Designing a nanobody against a bacterial nucleotidyltransferase domain-containing protein

The target: MAATLTRDVEEVRRIVLDALRGQAARVFLFGSYARGEARPTSDIDVAILPVAPLTRGTLSLLRERLEESSVASEVDLVDLSDADEALRARVFQEGIEWSASGSV

The starting nanobody: QVQLVESGGGLVRPGGSLRLSCAASGSIERFDAMGWYRQAPGKQRELVARINNDGITTYADSVKGRFTISRDNAKNAVYLQMNSLKPEDTAVYYCNAISTDYGYSNYWGQGTQVTVSS

Folding the sequences together gives this model.
């Protein structure tokens, strides 16, 4: 497959980073997209690592925004503070960190 | 517009070494991850080695200790040093690069043949 831009991933990144604006958290794309193995039916796997406790309701509101969005792909949102060691290691090993600091 | 160009493949005897190189054209894109996959006849393409922007590496179990991936961010290049080559390493090796700076881009090279045979 030649190089492809996918609007779903771009939109997911925008929604996730916007929802975490002003909060101390790191965000990672992982799974098949991060490994370069994604198919059109692949889930978009996103992991969040809170550096400090998130405002109550942040993740549930984020999940709702993703469900209400124009994103066609299924989005799997994982909170790394709740993840087991194997999942955490996988995300750190293969994940692509999305910058929360955004210079824009 | 980005193009990945592999080089360094060839024919080598068991126990020999090869160094694969992959360079990107399209100078302004920064890659979050680069790597090498391989595909032998009749088999699925498999990950060989991967390196992300933080320098974290992943290797297939079958190549650990024998292969070393490295990258040169200034050149947008990735390298695979392959030592102690075995006949089962025979495959087409593909360069891969991923960027998420403004969406999602997944680039593949054309492949370079590596053949390990007496």
């Amino acid at each position: 497959m030649a190089a492809t831009l996918t609007r779903d991933v771009e939109e997911v990144r925008r929604i996730v980073l916007d929802a975490l604006r002003g909060q101390a958290a790191r965000v990672f794309l992982f799974g098949s997209y991060a490994r370069g193995e994604a198919r059109p039916t692949s889930d978009i796997d996103v992991a969040i690592l809170p550096v400090a406790p998130l405002t109550r309701g942040t993740l549930s509101l984020l999940r709702e925004r993703l469900e209400e969005s124009s994103v066609a792909s299924e989005v799997d949102l994982v909170d790394l503070s709740d993840a087991d060691e194997a999942l955490r290691a996988r995300v750190f090993q293969e994940g692509i960190e999305w910058s929360a600091s955004g210079s824009v | 517009q980005v193009q990945l160009v592999e080089s360094g493949g060839g024919l080598v005897r068991p126990g020999g070494s090869l160094r694969l190189s992959c360079a990107a054209s399209g100078s302004i894109e920064r890659f979050d991850a680069m790597g090498w996959y391989r595909q032998a006849p009749g088999k699925q393409r498999e990950l060989v080695a991967r390196i992300n922007n933080d320098g974290i590496t992943t290797y297939a179990d079958s190549v650990k200790g024998r292969f070393t991936i490295s990258r040169d961010n200034a050149k947008n290049a990735v390298y695979l040093q392959m030592n102690s080559l075995k006949p089962e390493d025979t495959a087409v090796y593909y360069c891969n690069a991923i960027s998420t700076d403004y969406g999602y881009s997944n680039y593949w090279g054309q492949g370079t043949q590596v053949t390990v045979s007496s």

The site spans three stretches of the target: a helix from T6 to R13, the segment from R26 to E37, and a helix and loop from F92 to W98. Numbering is sequential along each chain, with no antibody scheme. Every structure and every effect on binding here is computed, not measured.

Q: Binder I56 in CDR2 rests against target Q93, and binder G103 in CDR3 grazes target T6, V9 and E10. Are I56R and G103E likely to reinforce the interaction?

A: No, they are predicted to undermine it. The arginine hydrogen-bonds to the backbone of target F92, but binder T57 and T58 lose their bonds to target Q93, perhaps a poor trade.

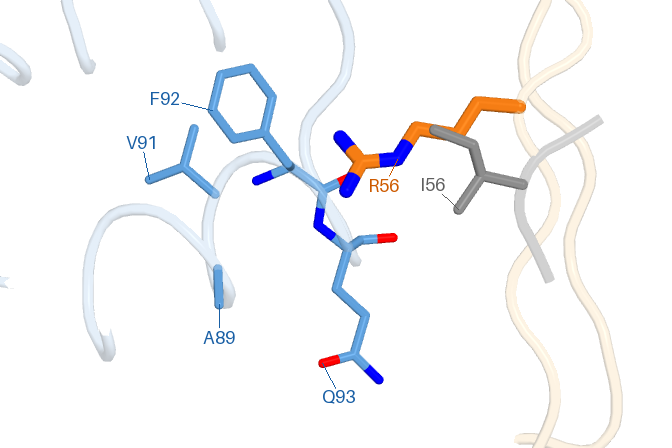
I56R beside target F92 and Q93, with the old side chain gray, the new one orange and target residues blue. These views use one predicted model apiece and draw its polar contacts as dashes; the text goes by what most predictions agree on, which may be fewer bonds.

Q: Binder Y104 lies against target V9, L29 and Y33, bonding to the last one's backbone, while binder S105 has no steady partner. Do G103M, Y104L and S105G tighten or loosen the modelled complex?

A: They loosen it greatly, and the model cannot place the binder reliably. Losing the tyrosine's ring and hydroxyl is a plausible cause, though it is not isolated.

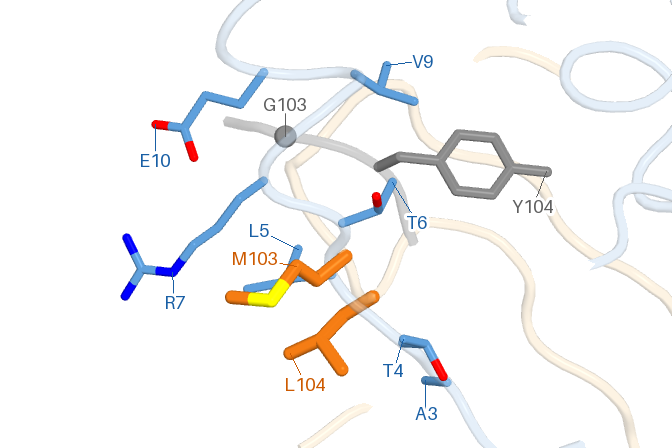
Y104L and G103M, overlaid on the earlier pose, near target T6, V9 and E10.

Q: Binder I98 in CDR3 nestles against target R35, G36 and I96. Does I98F, with G103T, favour or disfavour binding?

A: The pair strongly disfavours predicted binding, and no dependable arrangement emerges. Phenylalanine may be too bulky for that space.

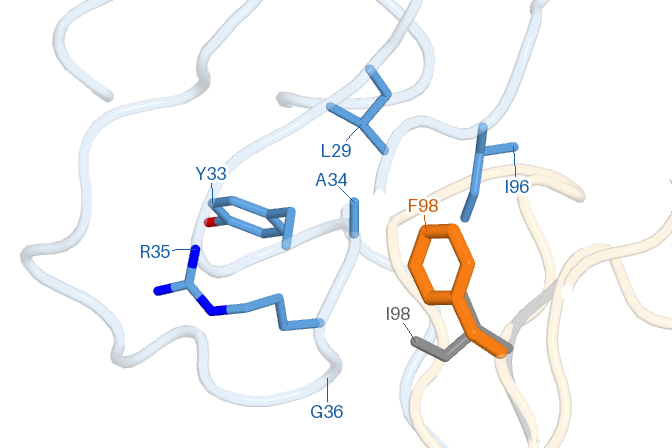
I98F, overlaid on the earlier pose, near target R35, G36 and I96.

Q: Binder R30 in CDR1 makes no lasting contact. With R30S, I56G and G103E, is binding tightened or loosened?

A: Much loosened, by the look of the prediction, which leaves the docking uncertain. Glycine removes the side chain that met target Q93 and may make CDR2 too flexible.

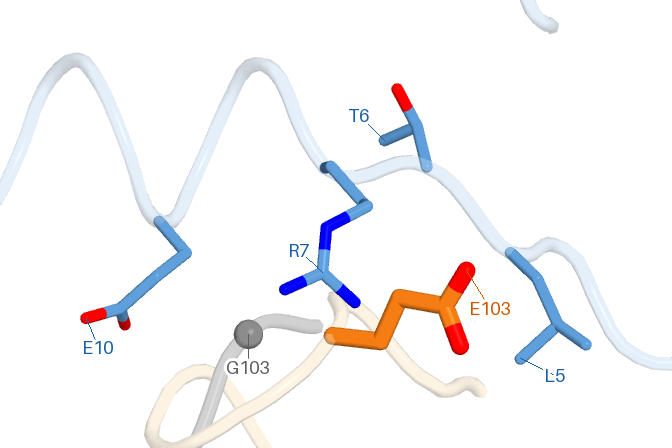
G103E near target T6, R7 and E10.

Q: Binder D101 just brushes target R13. Do D101T and G103R compromise binding?

A: Yes, predicted binding is compromised. The binder shifts, and its residues 56 to 58 lose contacts with target Q93. The new arginine sits near target R7, so repulsion may contribute.

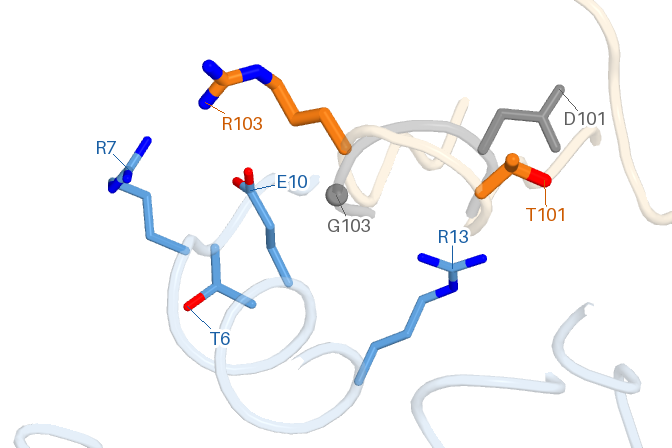
G103R and D101T near target R7, E10 and R13.

Q: Binder D54 sits close to target E97, and binder Y102 skims target E10. Are D54I and Y102G likely to reinforce the interaction?

A: Yes, the model has it reinforced, and this candidate becomes the working design. Binder I54 packs against target E97, while binder N52 and N53 gain bonds to the target backbone at F92 and E97, although binder T57 loses its bond. Relieving the repulsion between two acids probably helps, but Y102G may share the credit.

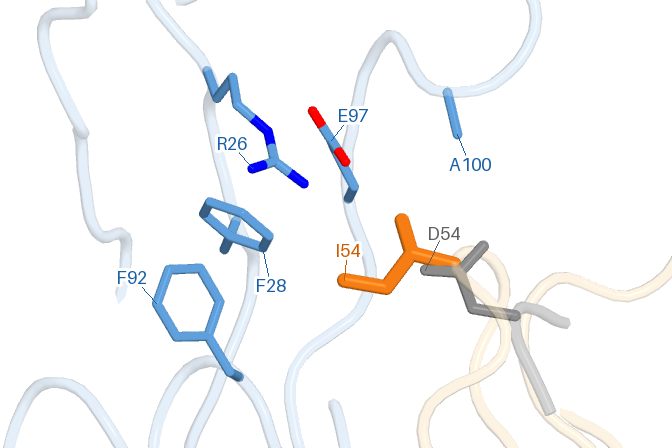
D54I near target F28, F92 and E97.

Q: Binder N52 bonds to the target backbone at F92 and G95, binder I54 meets target E97, and binder N106 bonds to the backbone of target G36. Do N52L, I54T and N106Y tighten or loosen the modelled complex?

A: They loosen it sharply, leaving no trustworthy placement. Both amide side chains are gone, and their hydrogen bonds may be missed.

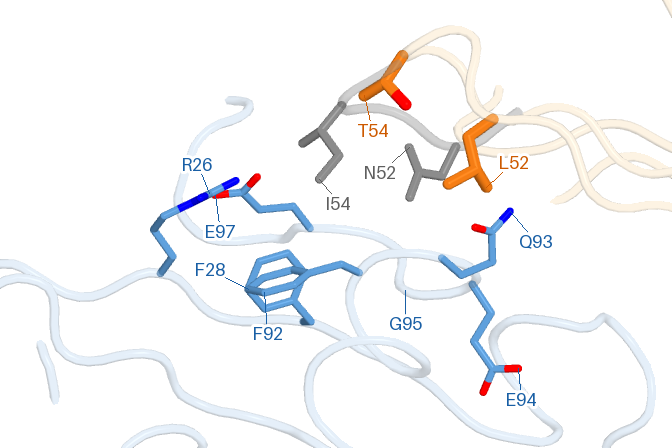
N52L and I54T near target F92, G95 and E97.

Q: Binder A33 touches target I96, and binder Y104 now engages target T6, V9 and Y33. Do A33L and Y104S favour or disfavour binding?

A: They are predicted to disfavour it heavily, and the binder's position is unresolved. Serine probably cannot fill the tyrosine's space, and leucine may crowd the alanine's.

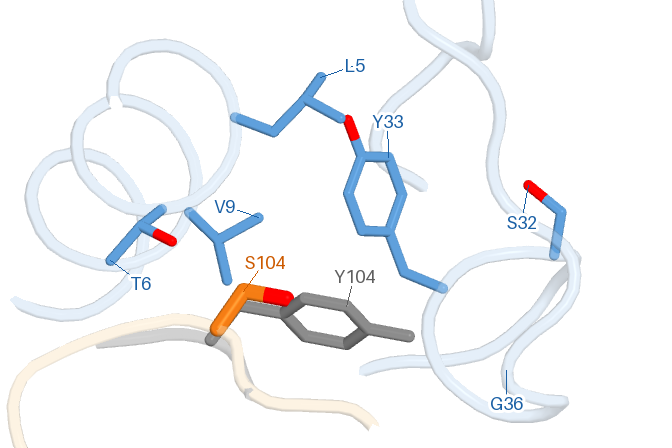
Y104S, overlaid on the earlier pose, near target T6, V9 and Y33.

Q: Binder R50 in CDR2 bonds to the target backbone at A34 and E94, and binder I98 still meets target R35, G36 and I96. With R50I and I98F, is binding tightened or loosened?

A: Greatly loosened, according to the model, which finds no convincing fit. Isoleucine cannot replace arginine's hydrogen bonds, and the phenylalanine's bulk is again suspect.

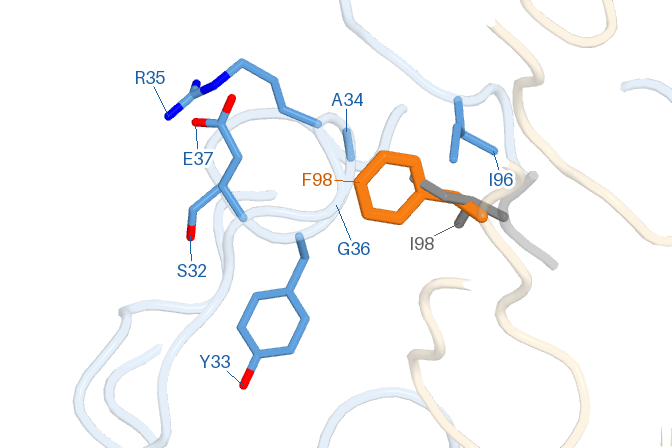
I98F, overlaid on the earlier pose, beside target R35, G36 and I96.

Q: Binder N52 holds the target backbone at F92 and G95, while binder G103 grazes target T6 and E10. Do N52Y and G103E compromise binding?

A: Yes, severely, in the prediction. The tyrosine keeps a bond to target G95, but the binder shifts and its N53 and I54 lose contacts with target I96 and E97. The large ring may push CDR2 out of place.

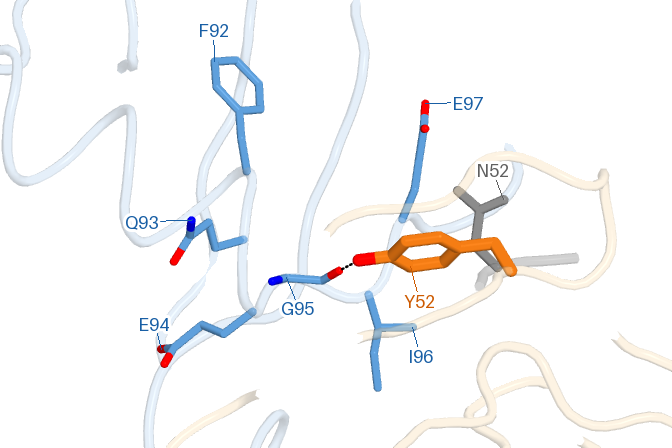
N52Y near target F92, G95 and E97, with the old binder overlaid on the new pose.

Q: Binder N53 touches target I96 and bonds to the backbone of target E97, a residue that binder I54 also meets. Are N53S and I54Y likely to reinforce the interaction?

A: No, it is predicted to be badly undermined. The tyrosine bonds to target E97, but the serine finds no steady partner and binder N52 loses both bonds to the target backbone. Accommodating the ring may distort the loop.

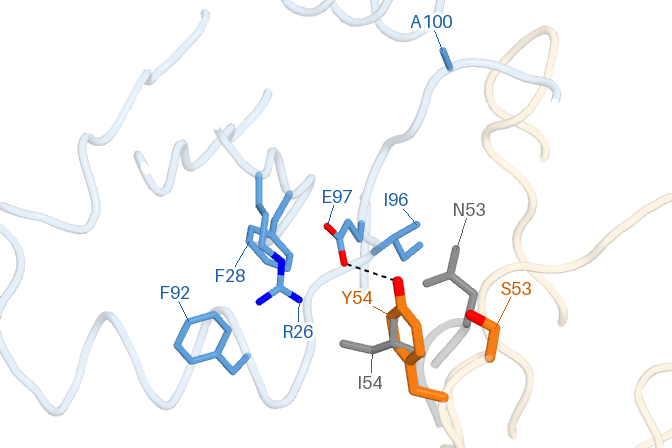
I54Y and N53S near target F92, I96 and E97.

Q: Binder I56 now leans on target F92 and Q93, and binder G103 still grazes the target helix. On this background, do I56R and G103E tighten or loosen the modelled complex?

A: They tighten it, and both are kept. The arginine preserves that packing, and the glutamate lightly touches target T6, R7 and E10. Binder N52 and T57 gain bonds to target Q93 as binder T58 loses one, and framework Y37 bonds to target E37. The same pair hurts the starting design, so its value appears to depend on D54I, Y102G or both.

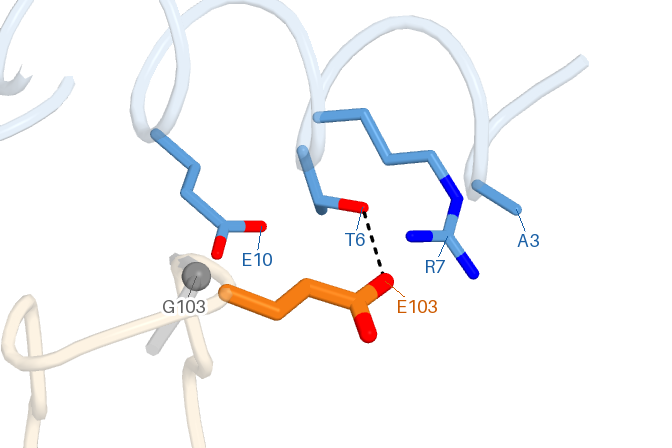
G103E near target T6, R7 and E10.

Q: Binder N53 contacts target I96 and E97, binder D101 brushes target R13, and binder N106 bonds to target G36. Do N53S, D101G and N106V favour or disfavour binding?

A: They favour predicted binding, and all three join the working design. This time the serine keeps the asparagine's contacts, while the valine gives up the bond to target G36. Binder R50 trades its bonds to the target backbone for a salt bridge with target E37 and packing against target R35, despite their like charges. That rearrangement may explain the gain, but no single mutation can claim it.

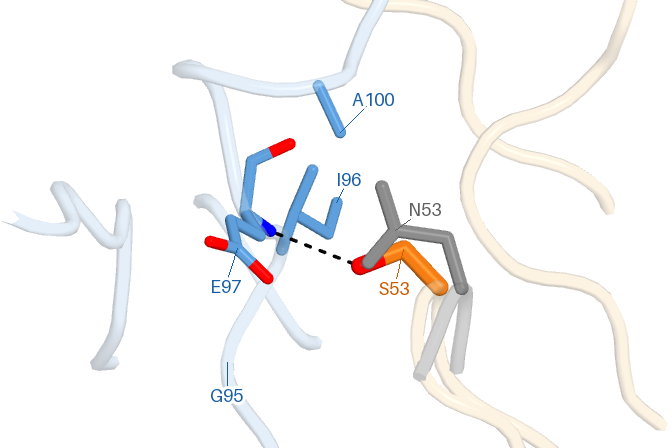
N53S near target I96 and E97.

Q: Binder I54 now rests on target F92, and binder V106 hardly reaches target G36. With I54H and V106S, is binding tightened or loosened?

A: Much loosened, by the look of the model. The serine bonds to target G36, but the histidine has no stable contact, the binder shifts, and its Y37 loses both hydrogen bonds. Lost hydrophobic packing at position 54 may be responsible.

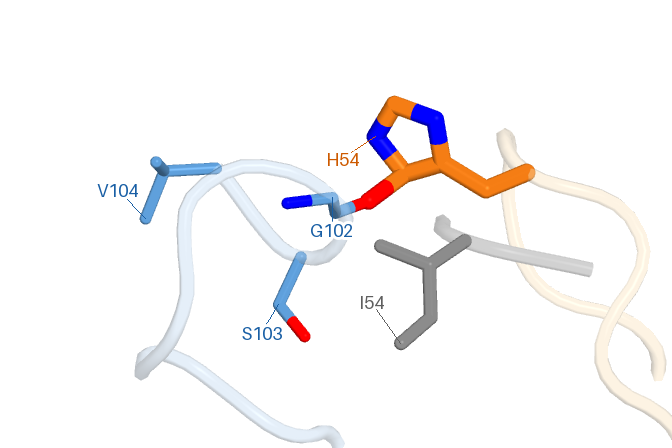
I54H with target G102, S103 and V104, the old binder overlaid on the new pose.

Q: Binder R50 pairs with target E37, and binder G101 skims target R13. Do R50E and G101Q compromise binding?

A: Yes, predicted binding falls steeply, with no reliable docking. Reversing the charge probably turns a salt bridge into repulsion.

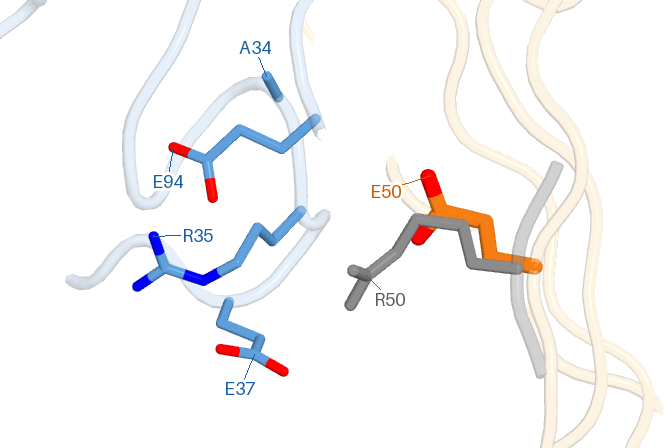
R50E, overlaid on the earlier pose, near target R35 and E37.

Q: Binder G102 brushes target E10, and binder Y104 lies against target T6, V9 and Y33. Are G102Y and Y104I likely to reinforce the interaction?

A: No, the computed interaction is greatly undermined and its geometry uncertain. G102Y only restores the starting residue, so suspicion falls on isoleucine, which lacks the ring and the hydroxyl for bonding to target Y33.

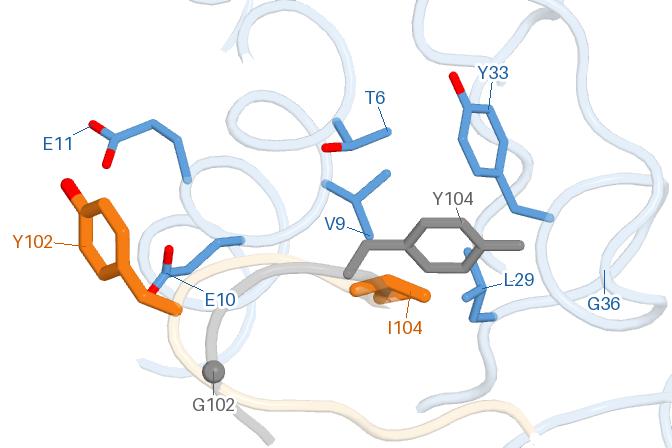
Y104I and G102Y, overlaid on the earlier pose, near target V9, E10 and Y33.

Q: Binder D32 and I98 both touch target I96, and binder R50 pairs with target E37. Do D32P, R50I and I98L tighten or loosen the modelled complex?

A: They loosen it drastically, and no credible placement remains. Losing the salt bridge is one possible reason; proline may also bend CDR1, and leucine may fit less snugly.

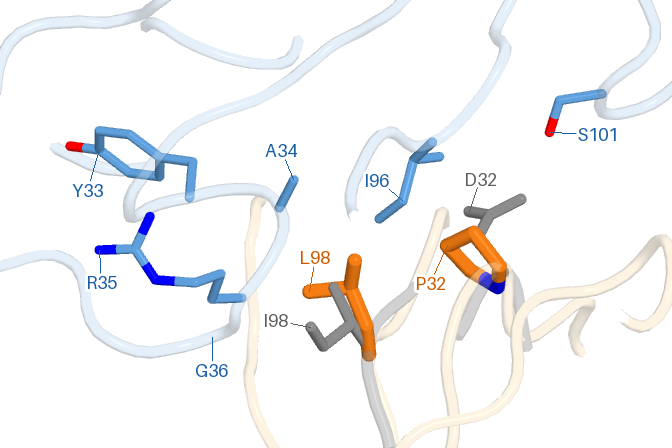
I98L and D32P, overlaid on the earlier pose, near target R35, G36 and I96.

Q: Binder T100 touches target I96 and hydrogen-bonds to target W98, while binder E103 grazes target T6 and E10. Do T100I and E103D favour or disfavour binding?

A: They strongly disfavour it in the prediction. Yet the isoleucine packs against target I96 and W98, and the aspartate forms a salt bridge with target R7. The lost threonine bond may matter, but the contacts do not readily explain so large a drop.

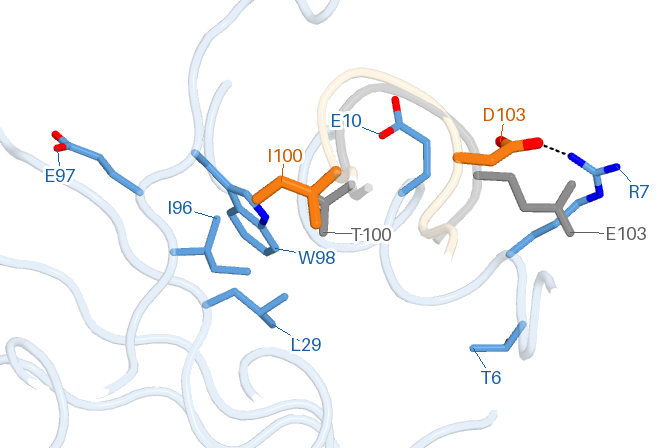
T100I and E103D near target R7, I96 and W98.

The best design carries N53S, D54I, I56R, D101G, Y102G, G103E and N106V. It is predicted to bind far better than the start, with a confidently modelled interface.

Its sequence: QVQLVESGGGLVRPGGSLRLSCAASGSIERFDAMGWYRQAPGKQRELVARINSIGRTTYADSVKGRFTISRDNAKNAVYLQMNSLKPEDTAVYYCNAISTGGEYSVYWGQGTQVTVSS

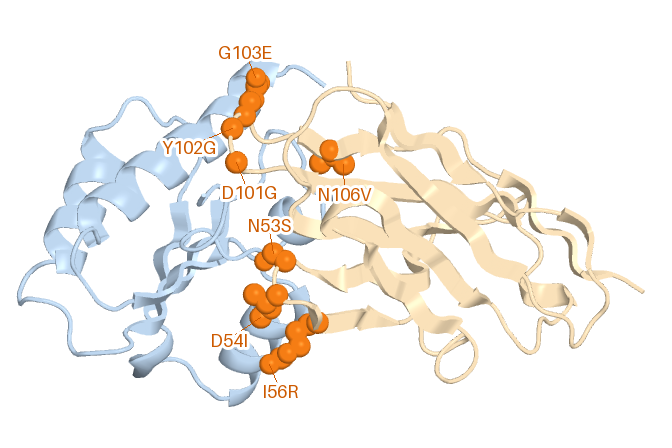
The final complex, target pale blue and binder pale orange, with side chains that differ from the start as orange spheres.

What does this target want from a binder? Mutations always come in groups here, so each preference is an inference. In CDR2, the predictions favour compact polar residues, N52 and S53, bonding to the target backbone between F92 and E97, with aliphatic I54 replacing an acid near target E97. In that setting, binder R56, T57 and T58 engage target Q93. Binder Y37 and positively charged R50 hold target R35 and E37.

Binder D32, A33, I98 and T100 surround target I96, with the threonine also bonding to target W98, while aromatic binder Y104 meets target V9 and Y33. The predictions accept glycines at binder positions 101 and 102, valine at 106 and, depending on background, glutamate at 103. They argue against rings at binder positions 52, 54 and 98, a positive charge beside target R7, and replacing binder R50, T100 or Y104.